# Designing a minibinder for a YdcH family protein

The target is a YdcH family protein from a Deltaproteobacteria bacterium.

Target sequence: MQAITGSTDTSITQLRDEAHRLRAEHSELKQRLGDLNGRVYLSPAEELEKKNLQKMKLAKKDRIAFLESNYGL

Starting binder: SNEALRVVLPEDVREEAEKVGAKNPELLNIIAFMYATPEYRSAAIKLLKALADPKKAKKGIEDFAREHGDDDAEERADRLNEALKKQN

A model of the two together, with the target as the first chain:
């Protein structure tokens, strides 16, 4: 019986840890994009990096929204 | 595998949500994630109403992108435009 209870608690703990990690990663991406957005010029490689960072950031924001809405995390 | 997003759109846009979702589930999914995100909740409803009217859909996406102007809004607008193109 304790194994079943522990399994349930572990699952919520894993999702909580994911939410914390995602918020940190999202904050880092937001900062990196802010640095790129403050530049007067971006090379073609930097433009591609910006687009990729935007996609990564939004994916993390959507996963955070999912965790908040479904689990209150 | 993950559970579906648990978001309940306001009843006063139920018809719009059904209309958009029946024709383009991807658009409705994007709106649902916006609504689940506190800073975009009002924008999600405004945009859903625009998407439900074919004559207003493209302008609605353009207005959303202009009014918000951040990196998330830019990417969401791109995804909305891509989903709208596939509808036709």
């Amino acid at each position: 019986m304790q194994a079943i209870t522990g399994s349930t608690d572990t699952s919520i703990t894993q999702l909580r840890d994911e939410a914390h990690r995602l918020r940190a990663e999202h904050s880092e991406l937001k900062q990196r994009l802010g640095d790129l957005n403050g530049r007067v010029y971006l090379s073609p490689a930097e433009e591609l990096e910006k687009k990729n960072l935007q996609k990564m950031k939004l994916a993390k924001k959507d996963r955070i929204a999912f965790l908040e809405s479904n689990y209150g995390l | 595998s993950n559970e579906a997003l648990r978001v309940v759109l306001p009843e006063d846009v139920r018809e719009e949500a059904e209309k958009v979702g029946a024709k383009n589930p991807e658009l409705l999914n994007i709106i649902a994630f916006m609504y689940a995100t506190p800073e975009y909740r009002s924008a999600a409803i405004k945009l859903l109403k625009a998407l439900a009217d074919p004559k207003k859909a493209k302008k609605g996406i353009e207005d959303f992108a202009r009014e918000h102007g951040d990196d998330d809004a830019e990417e969401r607008a791109d995804r909305l435009n891509e989903a709208l193109k596939k509808q036709n």

All structures and changes in binding described here are predicted, not measured.

## The binder's N-terminal loop and helix 5

Q: Is the L5E mutant predicted to lose affinity for the target?

A: Yes, a great deal. Binder Leu5 lies against target Phe66, and glutamate gives up that contact. Its backbone bonds to target Asn70, but neighbouring Ala4 and Arg6 lose hydrogen bonds there. A charge probably suits this aromatic surface poorly, and new salt bridges to target Lys51 do not compensate.

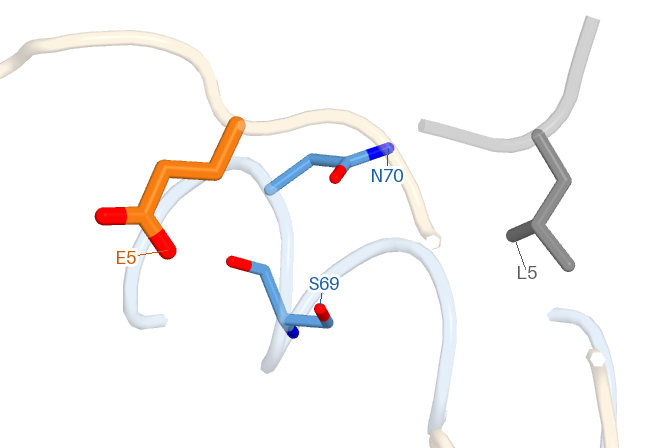
L5E near target Ser69 and Asn70, with the old binder laid onto the new pose (old side chain gray, new orange, target residues blue). In every panel, a dashed line is a polar contact in that particular model; the description keeps to bonds found in a majority of the models.

Q: Would the V7N, F33L, D72Q, E75L mutant be a stronger or weaker candidate for binding, as predicted?

A: Much weaker, the prediction suggests. No reliable complex emerges. In the parent sequence, Phe33 touches target Asp62, while helix 5 pairs Asp72 with target Lys57 and Lys61, and Glu75 with target Lys55. Removing these acids may matter, but no substitution is tested separately.

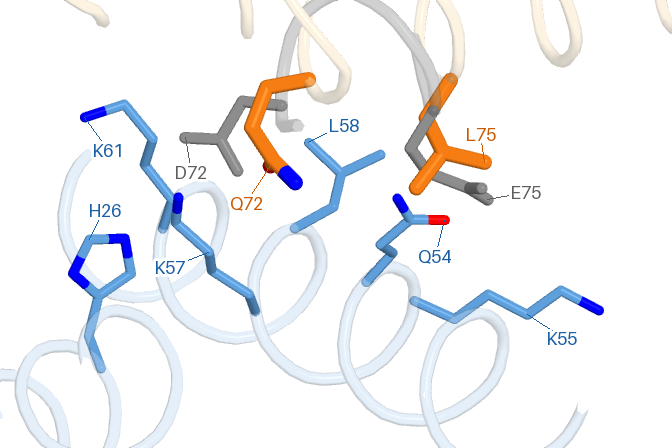
D72Q and E75L, with target Lys55, Lys57, Leu58 and Lys61.

Q: Would ordering E3R, T37I, Y40V, E75Q be expected to give me a better binder?

A: No, a far worse one. Gln75 trades the salt bridge to target Lys55 for a hydrogen bond to target Gln54, and Ile37 reaches target Ala65. However, position 3 leaves target Phe66, and the loop's backbone bonds to target Asn70 disappear, which may outweigh those gains.

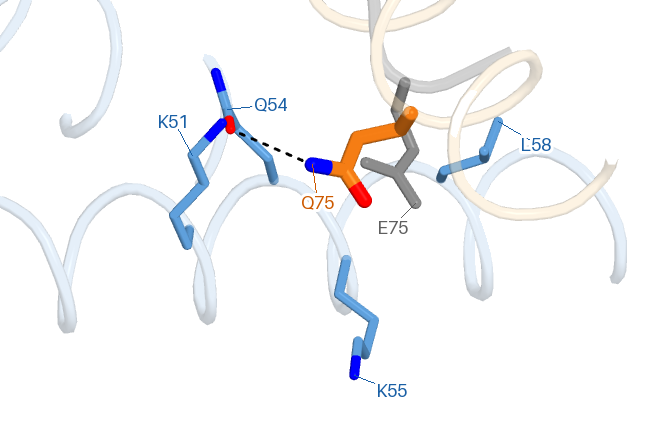
E75Q, with target Gln54, Lys55 and Leu58.

Q: Would the A4D, L5M, E75D, R79Q mutant be expected to bind less well than the parent sequence?

A: Yes, much weaker binding is predicted. The binder shifts position. Met5 still meets target Phe66 and Asp75 pairs with target Lys57, but Gln79 lacks arginine's salt bridge to target Asp62, and positions 4 and 6 release target Asn70.

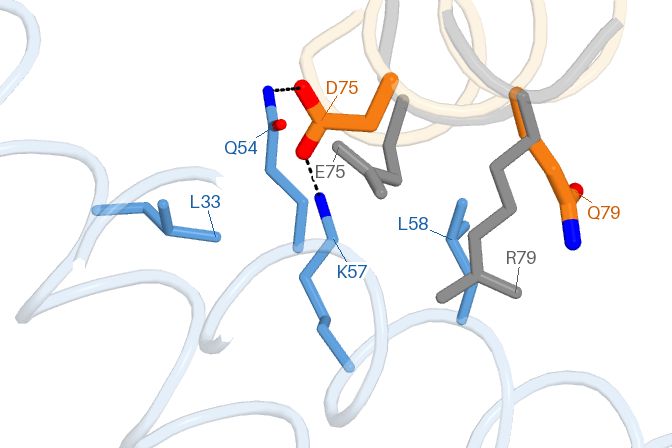
E75D and R79Q near target Gln54, Lys57 and Leu58, with the old binder laid onto the new pose.

## The interface's outskirts and the surface around target Leu58

Q: Could you tell me whether D12E improves predicted affinity?

A: Yes, it improves. Neither acid makes lasting contact with the target from this binder loop position, so the contacts do not explain the gain. D12E enters the parent sequence.

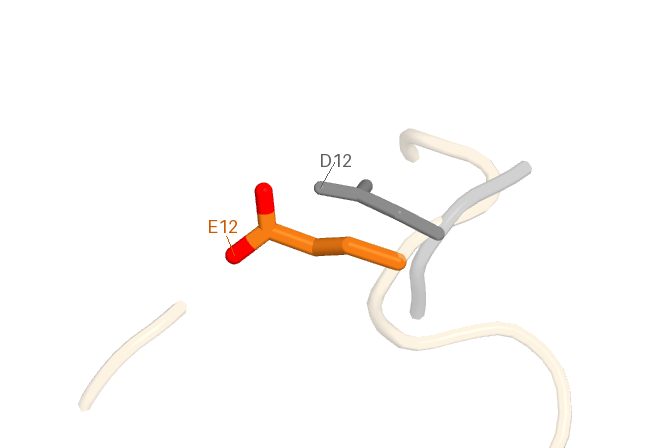
D12E, with no target residue close enough to be drawn.

Q: How does predicted affinity change with S1F, D71H, D72Y, R76K?

A: It falls sharply. The model cannot place this mutant with confidence. In the parent sequence, Asp71 hydrogen-bonds to target Asn37 and Gln54, Asp72 pairs with target Lys57, and Arg76 with target Asp62. Replacing both small acids with rings plausibly disrupts this polar network.

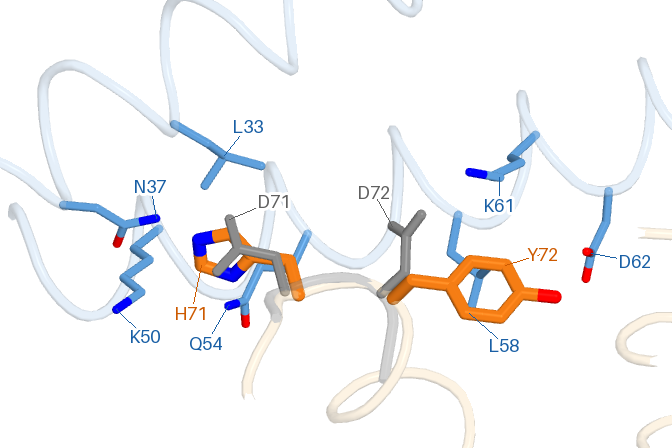
D71H and D72Y laid onto the earlier pose, near target Asn37, Gln54, Leu58 and Lys61.

Q: Does the R76Y mutant lose predicted affinity?

A: No, it is roughly preserved. Like arginine, tyrosine rests against target Leu58, and it replaces the salt bridge to target Asp62 with a hydrogen bond. A positive charge thus seems dispensable here. The parent sequence keeps Arg76.

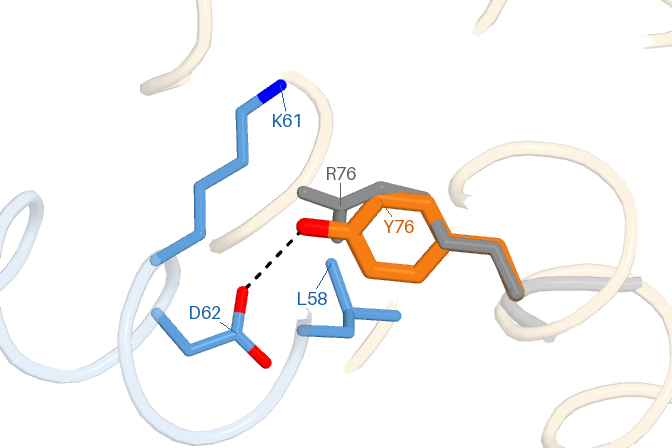
R76Y, with target Leu58, Lys61 and Asp62.

Q: Would S1K, R6M, F33L, E75L make a stronger or weaker candidate?

A: Far weaker, by prediction. No dependable binding arrangement is found. The substitutions alter binder residues that touch target Asn70 (Arg6), Asp62 (Phe33), and Lys55 and Leu58 (Glu75). F33L and E75L also appeared together in an earlier mutant that could not be placed, making them suspects without isolating either.

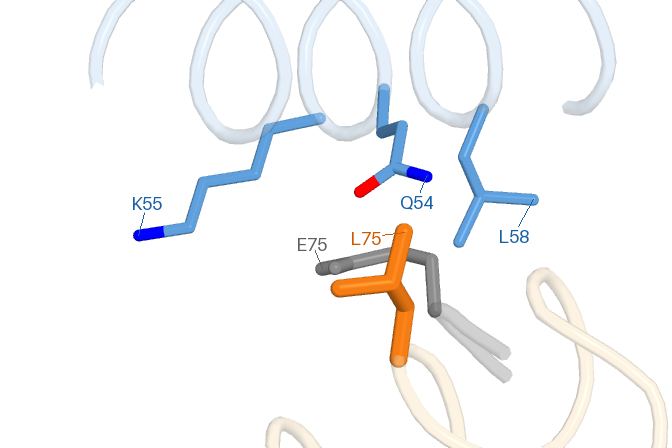
E75L, with target Gln54, Lys55 and Leu58.

## The surface around target Lys61 and Asp62

Q: Would ordering A32Q, F33R, T37H, R76Y give me a better predicted binder?

A: No, a worse one. His37 and Tyr76 hydrogen-bond to target Asp62, but Arg33 only grazes it, and the loop's backbone bonds to target Asn70 vanish. Since R76Y alone is neutral, the other substitutions are likelier causes.

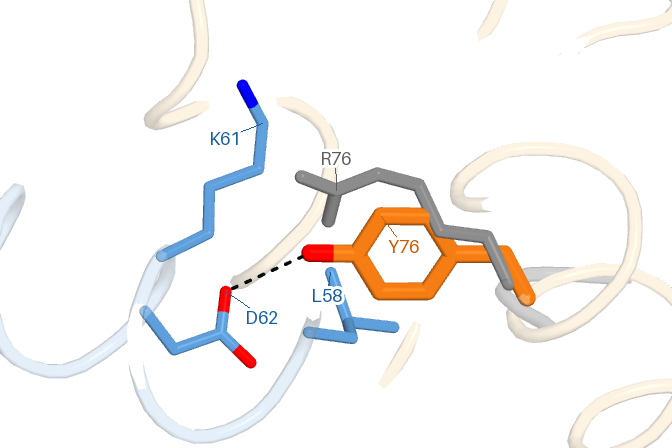
R76Y, with target Leu58, Lys61 and Asp62.

Q: Would weaker binding be expected from S1V, V7Y, E39Y, D72G?

A: Yes, far weaker binding is predicted. The modelled placement becomes unreliable. Binder Glu39 and Asp72 had paired with target Lys61 and Lys57, respectively. Tyrosine and glycine cannot supply those charges, and glycine may also loosen helix 5.

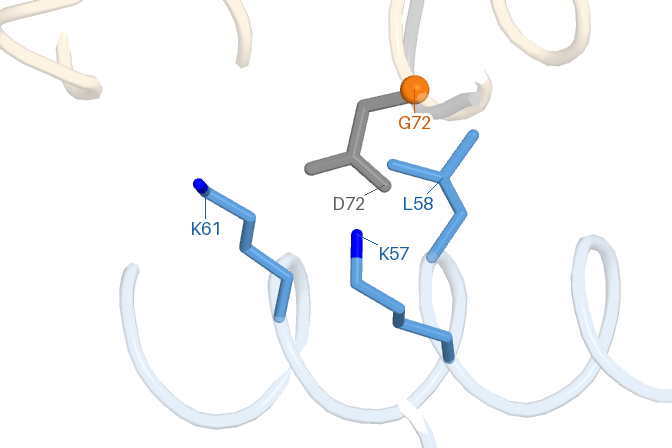
D72G laid onto the earlier pose, near target Lys57, Leu58 and Lys61.

Q: Please tell me whether A32K, S42E, E75V, R76Y improves predicted affinity.

A: Yes, affinity is predicted to improve. Val75 gives up the salt bridge to target Lys55 but nestles against target Gln54, Lys55 and Leu58. Tyr76 again touches target Leu58 and bonds to target Asp62, while Lys32 and Glu42 make no lasting target contact. A compact nonpolar group may suit the surface beside Leu58, although valine's contribution is not isolated. All four substitutions carry forward.

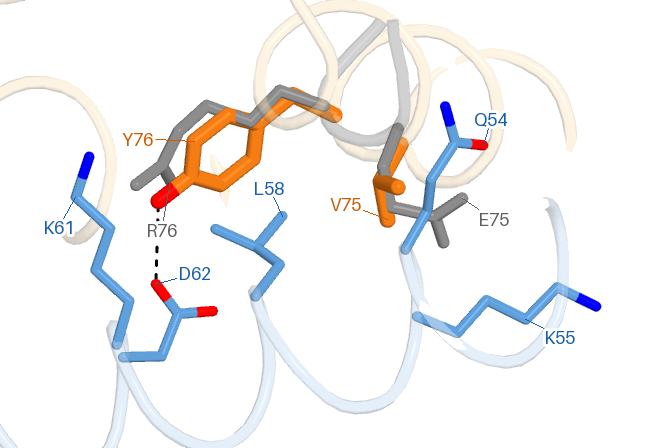
E75V and R76Y, with target Gln54, Lys55, Leu58 and Asp62.

Q: What change in predicted affinity follows E3N, D72H, E74G, Y76L?

A: It drops steeply. No trustworthy complex is obtained. In the parent sequence, Glu3 bonds to target Tyr71, Asp72 pairs with target Lys57 and Lys61, Glu74 pairs with target Lys51, and Tyr76 bonds to target Asp62. With so much polar chemistry altered, the cause cannot be narrowed down.

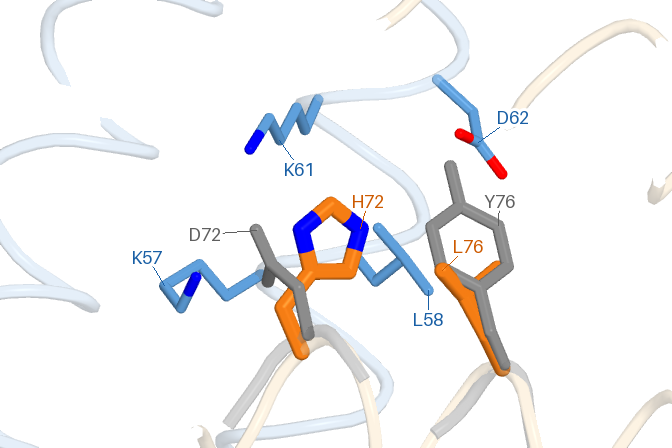
D72H and Y76L laid onto the earlier pose, near target Lys57, Leu58, Lys61 and Asp62.

Q: Is the F33R mutant predicted to lose affinity?

A: Yes, affinity is lost in the prediction. In binder helix 2, arginine turns phenylalanine's contact with target Asp62 into a salt bridge. Yet Ala4 and Arg6 lose their bonds to target Asn70, as in the previous mutant containing F33R. The ring may help position the loop, so an attractive local charge pair can carry a cost elsewhere.

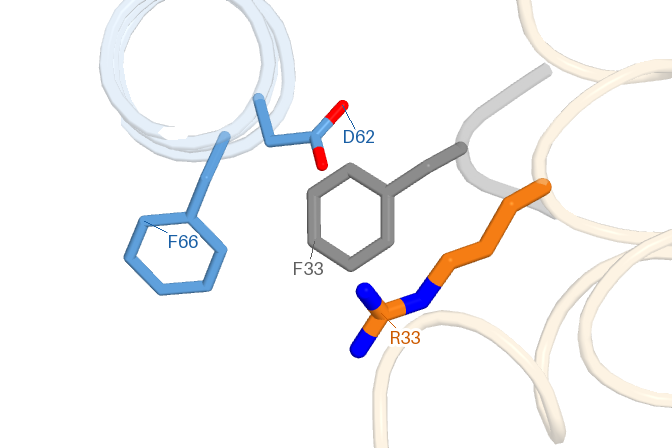
F33R, with target Asp62 and Phe66.

Q: Would E39K, D72E, E74L, D78S be a stronger or weaker candidate?

A: Much weaker, the model suggests. The mutant's position on the target is uncertain. Lys39 puts a positive charge where glutamate paired with target Lys61, and Leu74 removes the acid facing target Lys51. Glu72 keeps its charge with a longer reach, but its own effect is unknown.

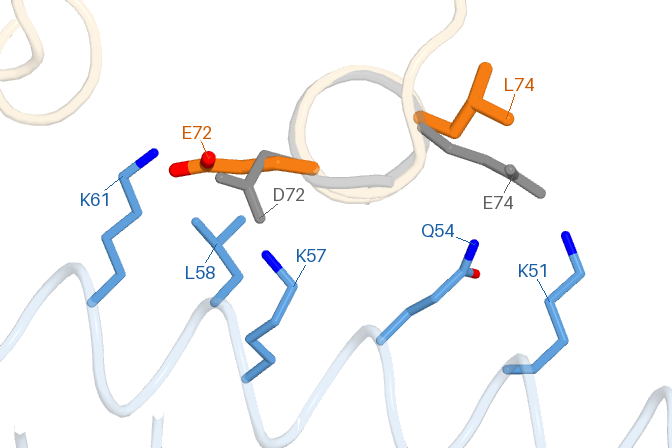
D72E and E74L laid onto the earlier pose, near target Lys51, Gln54, Lys57 and Lys61.

Q: Is ordering E3K, A4D, F33E, D72M expected to give me a better binder?

A: No, a far worse one is predicted. It has no convincing placement. Glu33 could repel target Asp62, Met72 cannot form salt bridges with target Lys57 and Lys61, and Lys3 and Asp4 change the loop beside target Phe66 and Asn70. Any of these may contribute.

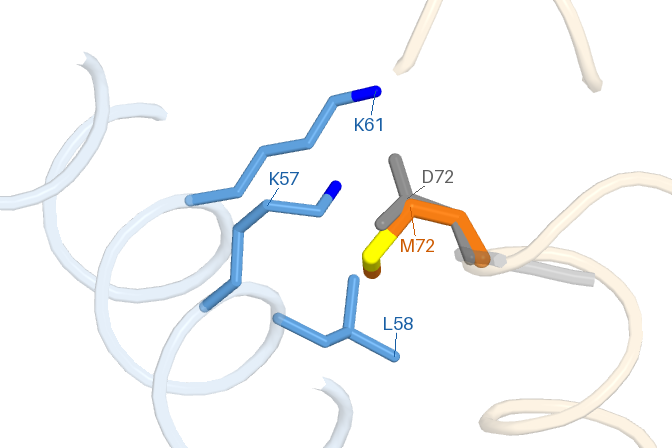
D72M laid onto the earlier pose, near target Lys57, Leu58 and Lys61.

## Target Phe66 to Asn70, and binder positions 74 to 76

Q: Would the R6I, T37S, H68F, E74I mutant be expected to bind less well than the parent sequence?

A: No, better binding is predicted. Ile6 keeps the backbone bond and close contact with target Asn70, and adds a backbone bond to target Ser69. Branched isoleucine may favour an extended loop shape suited to such bonding. Ser37 only brushes target Lys61, Phe68 makes no lasting target contact, and Ile74 gives up bonds to target Lys51 and Gln54. The credit cannot be divided, and all four join the parent sequence.

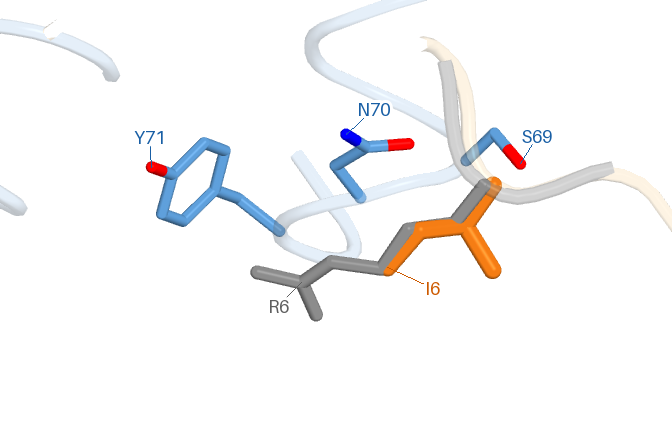
R6I, with target Ser69, Asn70 and Tyr71.

Q: Could you say whether L5M, F33L, V75M, Y76T improves predicted affinity?

A: No, it drops greatly. Leu33 and Met75 keep their predecessors' target partners, but Met5 leaves target Phe66. Short Thr76 scarcely reaches target Leu58 and lacks the bond to target Asp62. Binder Ala4 also loses its bond to target Asn70, and Asp72 its salt bridge to target Lys61, suggesting that both ends of the interface loosen.

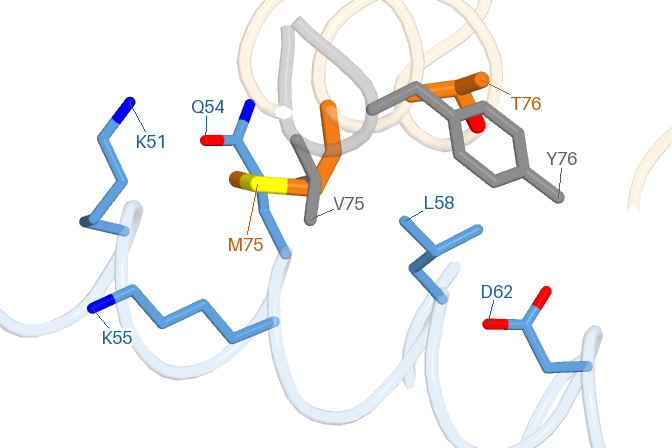
V75M and Y76T, with target Gln54, Lys55, Leu58 and Asp62.

Q: Describe the change in predicted affinity from L5F, I6A, V75A, Y76L.

A: It falls a long way. Phe5 meets target Ala65 instead of Phe66, and Ala6 loses the backbone bonds to target Ser69 and Asn70. Ala75 no longer reaches target Lys55, and Leu76 touches target Leu58 but cannot hydrogen-bond to target Asp62. Nonpolar character alone appears insufficient without the matching size and shape.

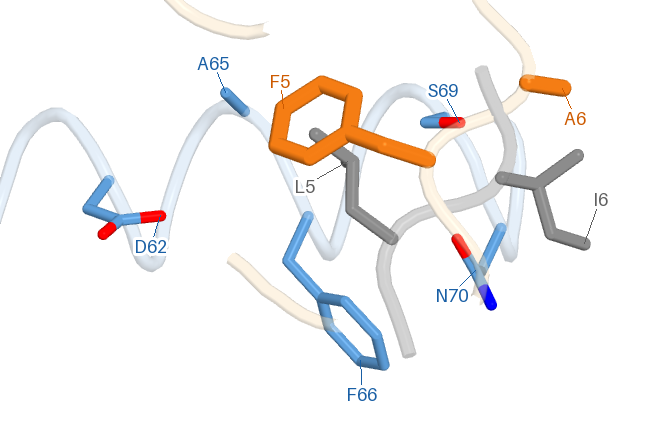
L5F and I6A, with target Ala65, Phe66, Ser69 and Asn70.

## The whole interface

The best design carries R6I, D12E, A32K, T37S, S42E, H68F, E74I, E75V and R76Y. It is predicted to bind far better than the starting binder, with a confidently modelled interface.

Final binder: SNEALIVVLPEEVREEAEKVGAKNPELLNIIKFMYASPEYREAAIKLLKALADPKKAKKGIEDFAREFGDDDAIVYADRLNEALKKQN

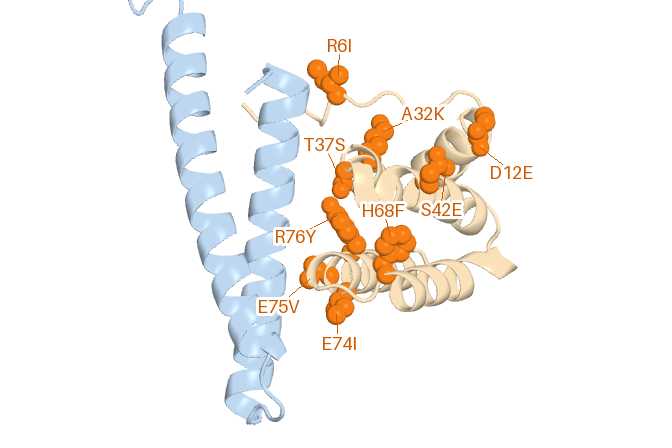
The final complex, with the target pale blue, the binder pale orange and side chains that differ from the start as orange spheres.

## What this target wants from a binder

The predictions favour an N-terminal loop held against the target. Binder Glu3 and Leu5 cover target Phe66, Glu3 bonds to target Tyr71, and the backbones of Ala4 and Ile6 bond to target Asn70, with Ile6 also reaching Ser69. Phe33, against target Asp62, appears to support this arrangement.

Along helix 5, they favour small acids at positions 71 and 72, facing target Asn37 and Gln54, and Lys57 and Lys61, respectively. Every mutant replacing Asp72 loses a reliable placement, though each has other substitutions too. Around target Leu58, the best design uses compact Val75 and long side chains at 76 and 79 that also bond to target Asp62: tyrosine or arginine at 76, and arginine at 79.

The clearest things to avoid are glutamate at position 5 and arginine at 33, each predicted to weaken binding on its own. Combined substitutions also caution against shrinking residues 6, 75 and 76. Above all, the predictions disfavour gaining a salt bridge at the expense of the loop's hold on target Asn70.